# Mutational analysis of a minibinder against a bacterial DUF2461 domain-containing protein

Target sequence: MALSQKTLEFLFQNRMEDSRDWFNEHRGEYREYVLEPLAQLVTDLTPGMLEIDPLFITEPKVDRCISRIHRDVRFSRDKSLYRENCWILFIRDKKLYNGLPAFYFEVNPANFIYGMGYYQASTASMQAIRKLIIAGTPAFKNAFEAYKTQDTFHIEGDRYKRSKYPDQPEELREWLDRKGLSFNASCADKKLLFSDSLSSFLLEGFRKLAPVYHFLFSAEDWKEG

Starting binder sequence: MSKIKIDEEIVDEIVEELNEYDIPLEEYLKIIQKKLGVESLEEIKKYFEEFMKENGITPEEADKHAQNYAIDFLYWLLEKKEEE

In silico complex, binder last:
């Protein structure tokens, strides 16, 4: 079964109750309406994602491609027990979560978000990215063209208050002047979210970002080598 | 540690099961014990104490965040086995 209105209702109610007893009483709903649909979505996306990068982790399991619903309050200012959102992730190595670009899809009761980028890019990664942008490498030129010729995803990442590249065109500064880098879309279309065509829709979008992903990963390779 | 049969496949299975509960630490350790085929809960508890010592985790902290530490412990066991 695809994601459904019951998915959104569970995520909302579980977050509002924020109660171990409530969650434990409703484990069957979590499994049926959240875990199983997300596992199916990972499975459906996997062939297309392996075409983008054959080294992605693709196991449709919690802590592999699927997020936990429990908030890790050891490392969060928000001390509520449960998230209202769940996501799937395609990344080469989960141990390097902050250090590698990844593709992701996240659902919450209001909308879904999907895209590609770094959760928390390192300074070294961003410096490598900027050097390769300024050098105008073939990988960057492909990524830049791919980004320019679509209007689904928008580049995000905190910008510096004052540009560090005032001599560069704004098109390049949009990439250069960021502390982190991600390319995101959001969508509130619940009919699409609940449809059997969700995976095809997501994969079409992810394929538009594949040249950008390859560029970001070329910067990781350059940084290491 | 060399007697414990653990690999990525069984770890994934156990993590998914633990994620479906929100229970006290000892109950998580019983699940781990049974899935890994360890005869004694006390043996698992001994390894968990070693895990806590190596990572600066107090018993109070482990109880407070039982699921997180039970899962972290499972990954720690896998890492230790692979190092052997």
């Amino acid at each position: 079964m695809a994601l459904s209105q019951k998915t959104l209702e569970f995520l909302f109610q579980n977050r509002m109750e924020d109660s171990r007893d409530w969650f434990n009483e409703h484990r069957g709903e979590y499994r049926e309406y959240v875990l199983e649909p997300l596992a199916q979505l990972v499975t459906d996306l996997t062939p297309g994602m392996l075409e983008i990068d054959p080294l992605f982790i693709t196991e449709p399991k919690v802590d592999r491609c699927i997020s936990r619903i429990h908030r890790d309050v050891r490392f969060s200012r928000d001390k509520s027990l449960y998230r209202e959102n769940c996501w799937i992730l395609f990344i080469r190595d989960k141990k390097l979560y902050n250090g590698l670009p990844a593709f992701y899809f996240e659902v919450n009761p209001a909308n879904f978000i999907y895209g590609m980028g770094y959760y928390q890019a390192s300074t070294a990664s961003m410096q490598a990215i900027r050097k390769l942008i300024i050098a105008g490498t073939p990988a960057f030129k492909n990524a830049f063209e791919a980004y320019k010729t679509q209007d689904t995803f928008h580049i995000e990442g905190d910008r510096y208050k004052r540009s560090k590249y005032p001599d560069q065109p704004e098109e390049l500064r949009e990439w250069l002047d960021r502390k982190g880098l991600s390319f995101n879309a959001s969508c509130a279309d619940k009919k699409l979210l609940f449809s059997d065509s969700l995976s095809s829709f997501l994969l079409e979008g992810f394929r538009k970002l594949a040249p950008v992903y390859h560029f970001l990963f070329s910067a990781e390779d350059w940084k290491e080598g | 540690m060399s007697k414990i049969k653990i690999d990525e496949e069984i770890v994934d299975e156990i993590v998914e099961e633990l994620n479906e509960y929100d229970i006290p630490l000892e109950e998580y350790l019983k699940i781990i014990q049974k899935k890994l085929g360890v005869e004694s809960l006390e043996e698992i508890k001994k390894y968990f104490e070693e895990f806590m010592k190596e990572n600066g985790i107090t018993p109070e902290e482990a109880d407070k965040h039982a699921q997180n530490y039970a899962i972290d412990f499972l990954y720690w066991l896998l890492e230790k086995k692979e190092e052997e």

The target site combined helical residues, including R27, Y30, R31 and L35, with arginine-rich loops. The 84-residue binder met it mainly through helix 1, the following loop and helix 5. All structures and binding outcomes described here were computed, and none was measured. Each variant was compared with the working design, the best sequence up to that point.

## D22T

The D22T variant came out behind in the prediction. In its loop, binder D22 had formed a salt bridge with target R20 and hydrogen bonds with target Y82 and the backbone at the N24 contact. Threonine is uncharged and branched, and probably could not sustain this network. The variant could not be placed reliably.

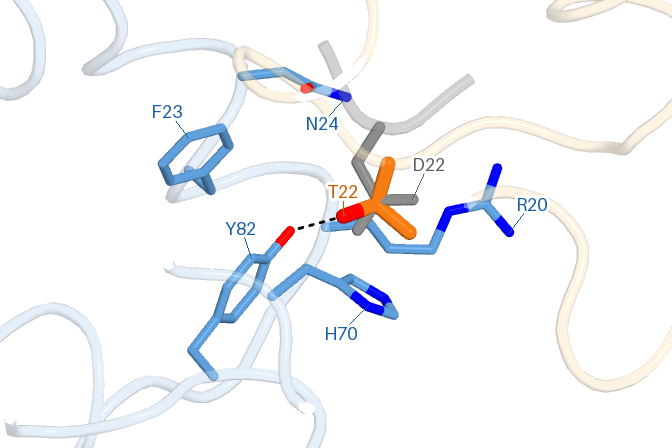
D22T beside target R20, N24, H70 and Y82, with the old side chain gray, the new one orange and target residues blue. Throughout, dashed lines are the polar contacts of just the one model drawn; the text goes by what most predictions agree on, which may be fewer bonds.

## D12Y, N19L and D22W

Combining D12Y, N19L and D22W also put the binder behind, with no dependable modelled complex. The mutations removed the acids paired with target R64 and R20, along with the helix 1 amide that hydrogen-bonded to target Y30. Bulky, uncharged replacements may have suited these polar partners poorly, but their effects were inseparable.

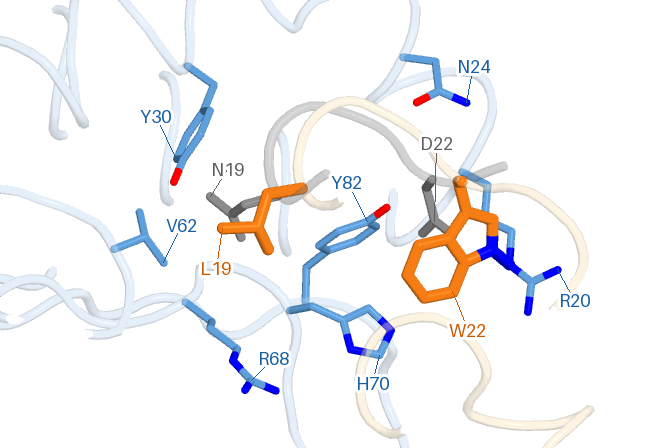
D22W and N19L among target R20, Y30, V62, H70 and Y82.

## D22N and N68E

The prediction placed D22N with N68E behind the working design, and the binding mode was unresolved. Asparagine preserved the shape of binder D22 without its charge. In helix 5, glutamate replaced an amide that had hydrogen-bonded to target D72.

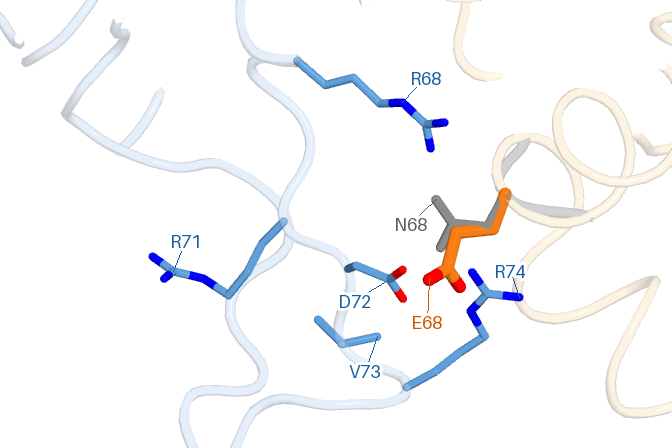
N68E, superimposed on the working design's pose, near target R68, D72 and R74.

## N68E

Alone, N68E came out about level. The glutamate lay close to the like-charged target D72 but hydrogen-bonded to target H70, perhaps offsetting the repulsion. This tolerance implicated D22N in the preceding loss. The starting sequence remained the working design.

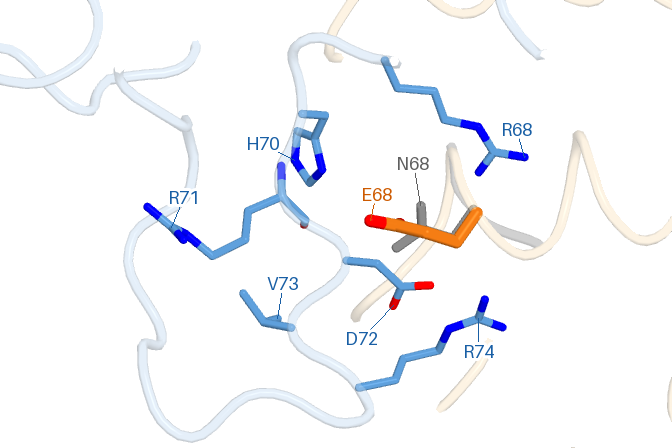
N68E with target H70, D72 and R74.

## Y21R

Y21R came out far ahead in the prediction and became the working design. Like the tyrosine, this loop arginine rested against target R27, now pairing like charges. A backbone hydrogen bond to target H70 appeared, and binder E16 reached target V62. These modest changes did not readily explain so large a gain.

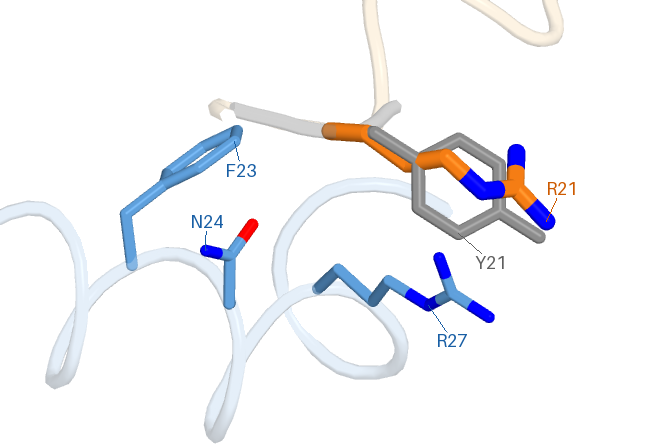
Y21R beside target F23, N24 and R27.

## I71H and Y75W

Together, I71H and Y75W moved the design ahead, and both helix 5 mutations were retained. Isoleucine had only leaned on target R68, whereas histidine also hydrogen-bonded to it and to target D63. Tryptophan kept the tyrosine's hydrogen bond to target D63 and extended across target R64. Either the added polar contacts or the broader ring could have helped.

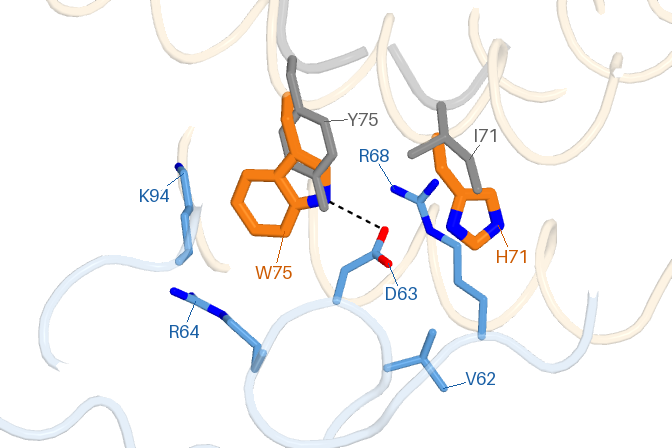
Y75W and I71H against target D63, R64 and R68.

## E20Y, I23G and N55L

The variant carrying E20Y, I23G and N55L finished roughly even and was not kept. In helix 1, tyrosine exchanged a salt bridge with target R31 for contact across target Y30, R31 and L35, possibly an even trade. Binder G23 and L55 only grazed target R20 and R74, respectively.

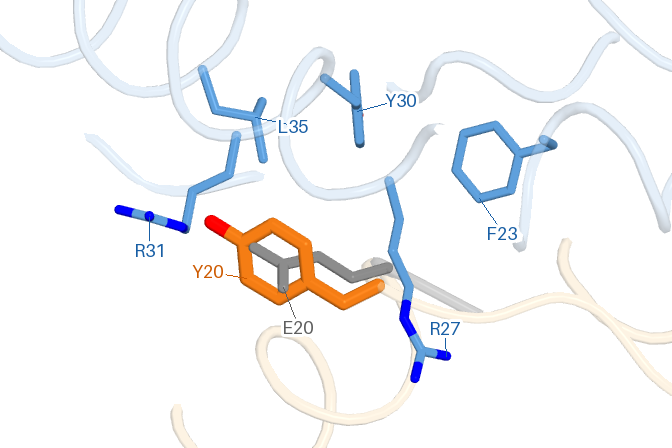
E20Y beside target Y30, R31 and L35.

## V15S, E20L and Q67E

With V15S, E20L and Q67E, the binder fell far behind and had no trustworthy predicted placement. Serine reduced the nonpolar surface available to target V62, leucine removed the charge facing target R31, and glutamate introduced one beside target H70. No single cause could be assigned.

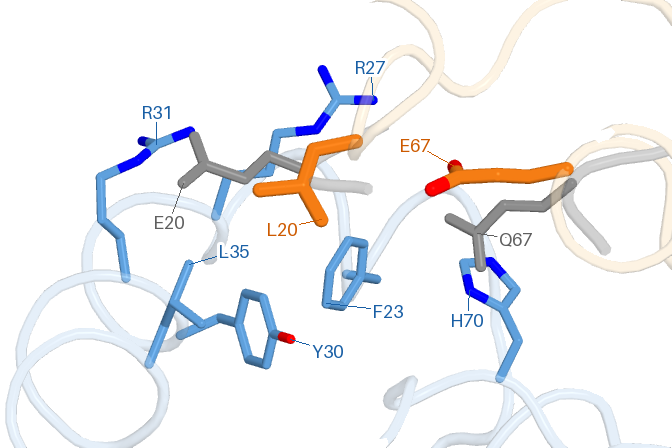
E20L and Q67E near target R31, L35 and H70.

## E8D, E20S and E79K

E8D, E20S and E79K jointly came out behind. Binder D8 preserved the salt bridge to target R64. Serine, however, lost the one to target R31, making only a backbone hydrogen bond with target R27, and binder K79 turned an attraction to target K95 into a like-charge encounter. The lost ion pairs plausibly explained the decline.

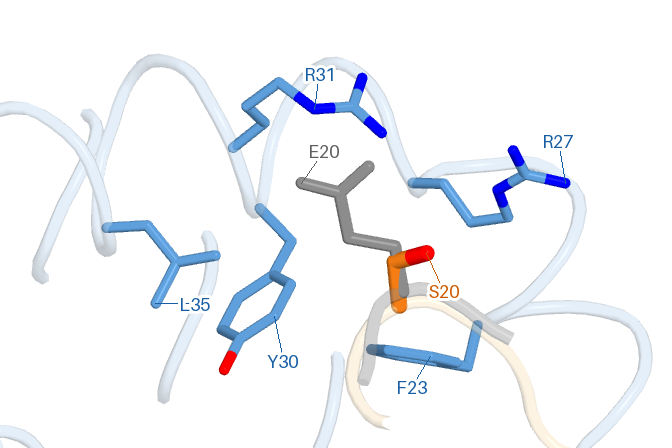
E20S with target R27 and R31.

## E20Y, F51L and N55L

The prediction put E20Y, F51L and N55L ahead, and all were carried forward. Tyrosine again covered target Y30, R31 and L35, offering its ring to a partly hydrophobic patch. In helix 3, L55 now lay against target R74, while position 51 remained without a stable target contact. Relative to the earlier tyrosine combination, this variant had L51 and retained I23, so an indirect effect on the binder's fold was possible.

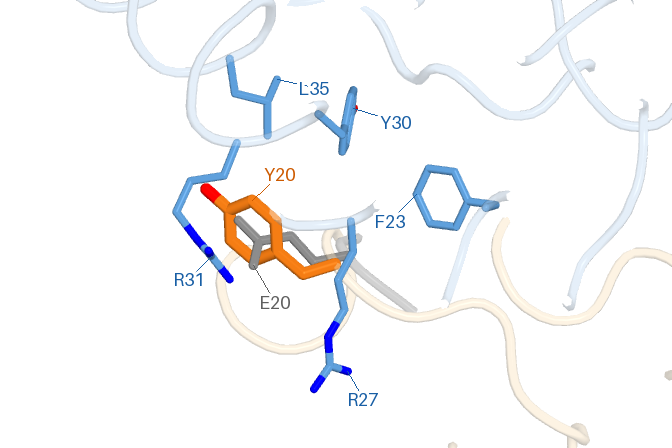
E20Y against target Y30, R31 and L35.

## E8K and I23G

E8K with I23G came out ahead and formed the next working design. The helix 1 lysine gave up a salt bridge with the neighbouring target R64 for one with target D93, while binder D12 gained contact with that arginine. Glycine replaced a marginal touch on target R20 with a backbone hydrogen bond, perhaps by letting the loop settle closer. Neither mutation was tested alone.

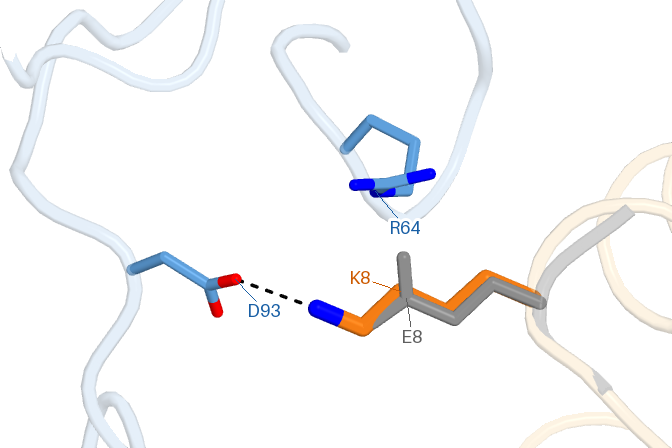
E8K with target R64 and D93.

## H71Y

H71Y left the prediction essentially unchanged and was not adopted. Tyrosine still rested on target R68 but lacked the histidine's hydrogen bond to target D63, suggesting that this bond was dispensable.

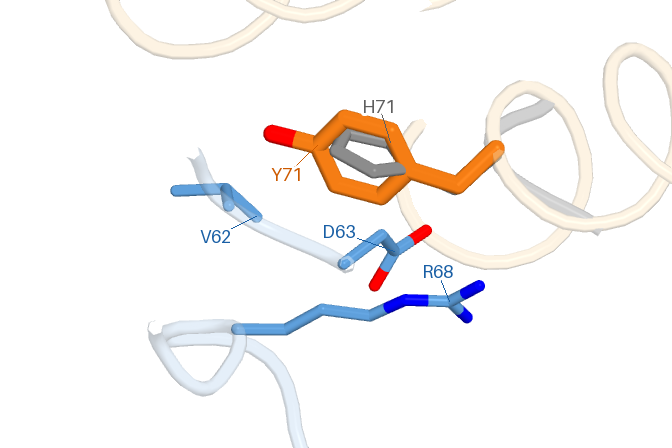
H71Y near target D63 and R68.

## D22K and W75R

The D22K and W75R pair landed far behind, without a credible modelled complex. Lysine reversed the charge facing target R20, and arginine replaced the ring lying over target D63 and R64. Repulsion from both target arginines was plausible, although losing D22 had already proved costly.

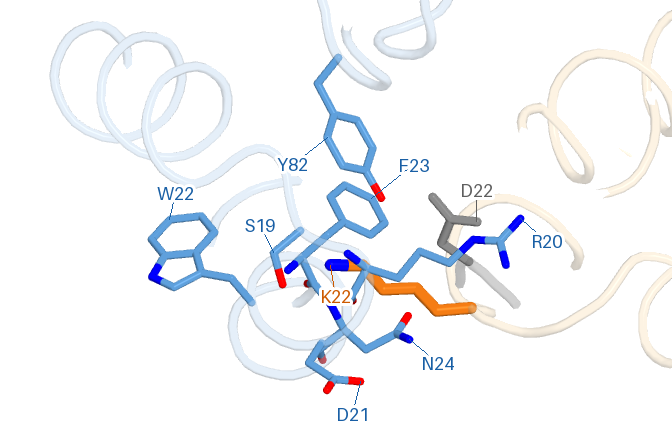
D22K, superimposed on the working design's pose, near target R20, N24 and Y82.

## D12L, N19D and Y20H

Mutating helix 1 with D12L, N19D and Y20H left the variant far behind. Leucine still touched target R64 but could not form a salt bridge. Aspartate kept contact with target V62 while losing L35, and histidine reached only R31 of the target patch that tyrosine had covered. New salt bridges elsewhere apparently could not compensate.

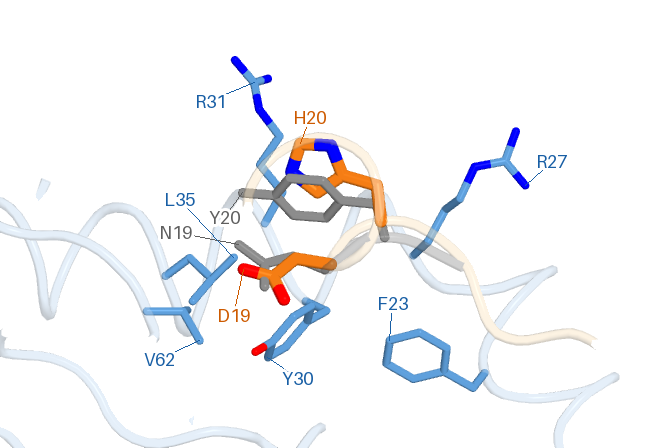
Y20H and N19D near target Y30, R31, L35 and V62.

## R21Q

R21Q came out neither ahead nor behind, and arginine was kept. Both side chains merely brushed target F23, N24 and R27. The earlier gain at this position may therefore have owed more to removing tyrosine than to adding a positive charge.

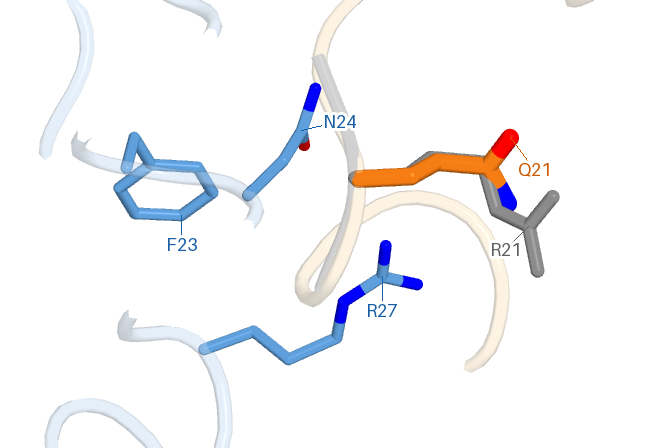
R21Q beside target F23, N24 and R27.

## N19H and Y69H

N19H with Y69H finished far behind in the prediction, and its placement was uncertain. Binder N19 had fitted against target L35 and V62, where a ring might have been too large. Binder Y69, in helix 5, had lain against target R74, to which histidine offers less aromatic surface.

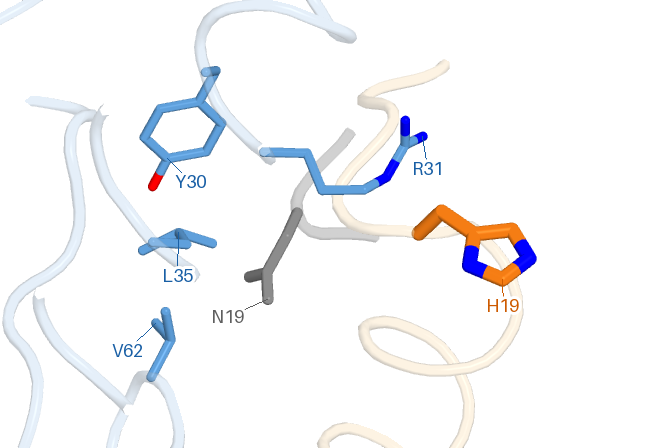
N19H, superimposed on the working design's pose, near target L35 and V62.

## The resulting design and the target's preferences

The best design carried E8K, E20Y, Y21R, I23G, F51L, N55L, I71H and Y75W. It came out far ahead of the start, with a confidently predicted interface.

Final binder sequence: MSKIKIDKEIVDEIVEELNYRDGPLEEYLKIIQKKLGVESLEEIKKYFEELMKELGITPEEADKHAQNYAHDFLWWLLEKKEEE

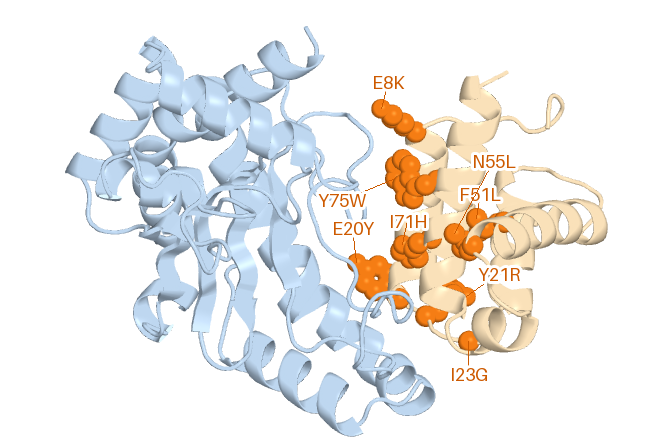
The final complex, with the target pale blue, the binder pale orange and side chains differing from the start as orange spheres.

The predictions most clearly favored aspartate at binder position 22, engaging target R20, H70 and Y82; every variant that replaced it fell behind. Binder D12 and D72 supplied further acids for target R64 and for target R68 and R74, respectively. Rings also suited this arginine-rich surface: binder Y20 across the target's R27 to L35 patch, Y69 against target R74, histidine or tyrosine at 71 against target R68, and W75 over target D63 and R64. Compact V15 and N19 met target V62. Much of this support came from combined mutations or modelled contacts alone.

At binder position 21, the predictions favored arginine over tyrosine, and glutamine served about as well. They disfavored combinations that removed paired acids, reduced the rings at binder positions 20 or 69, or placed positive charges opposite target R20 and K95.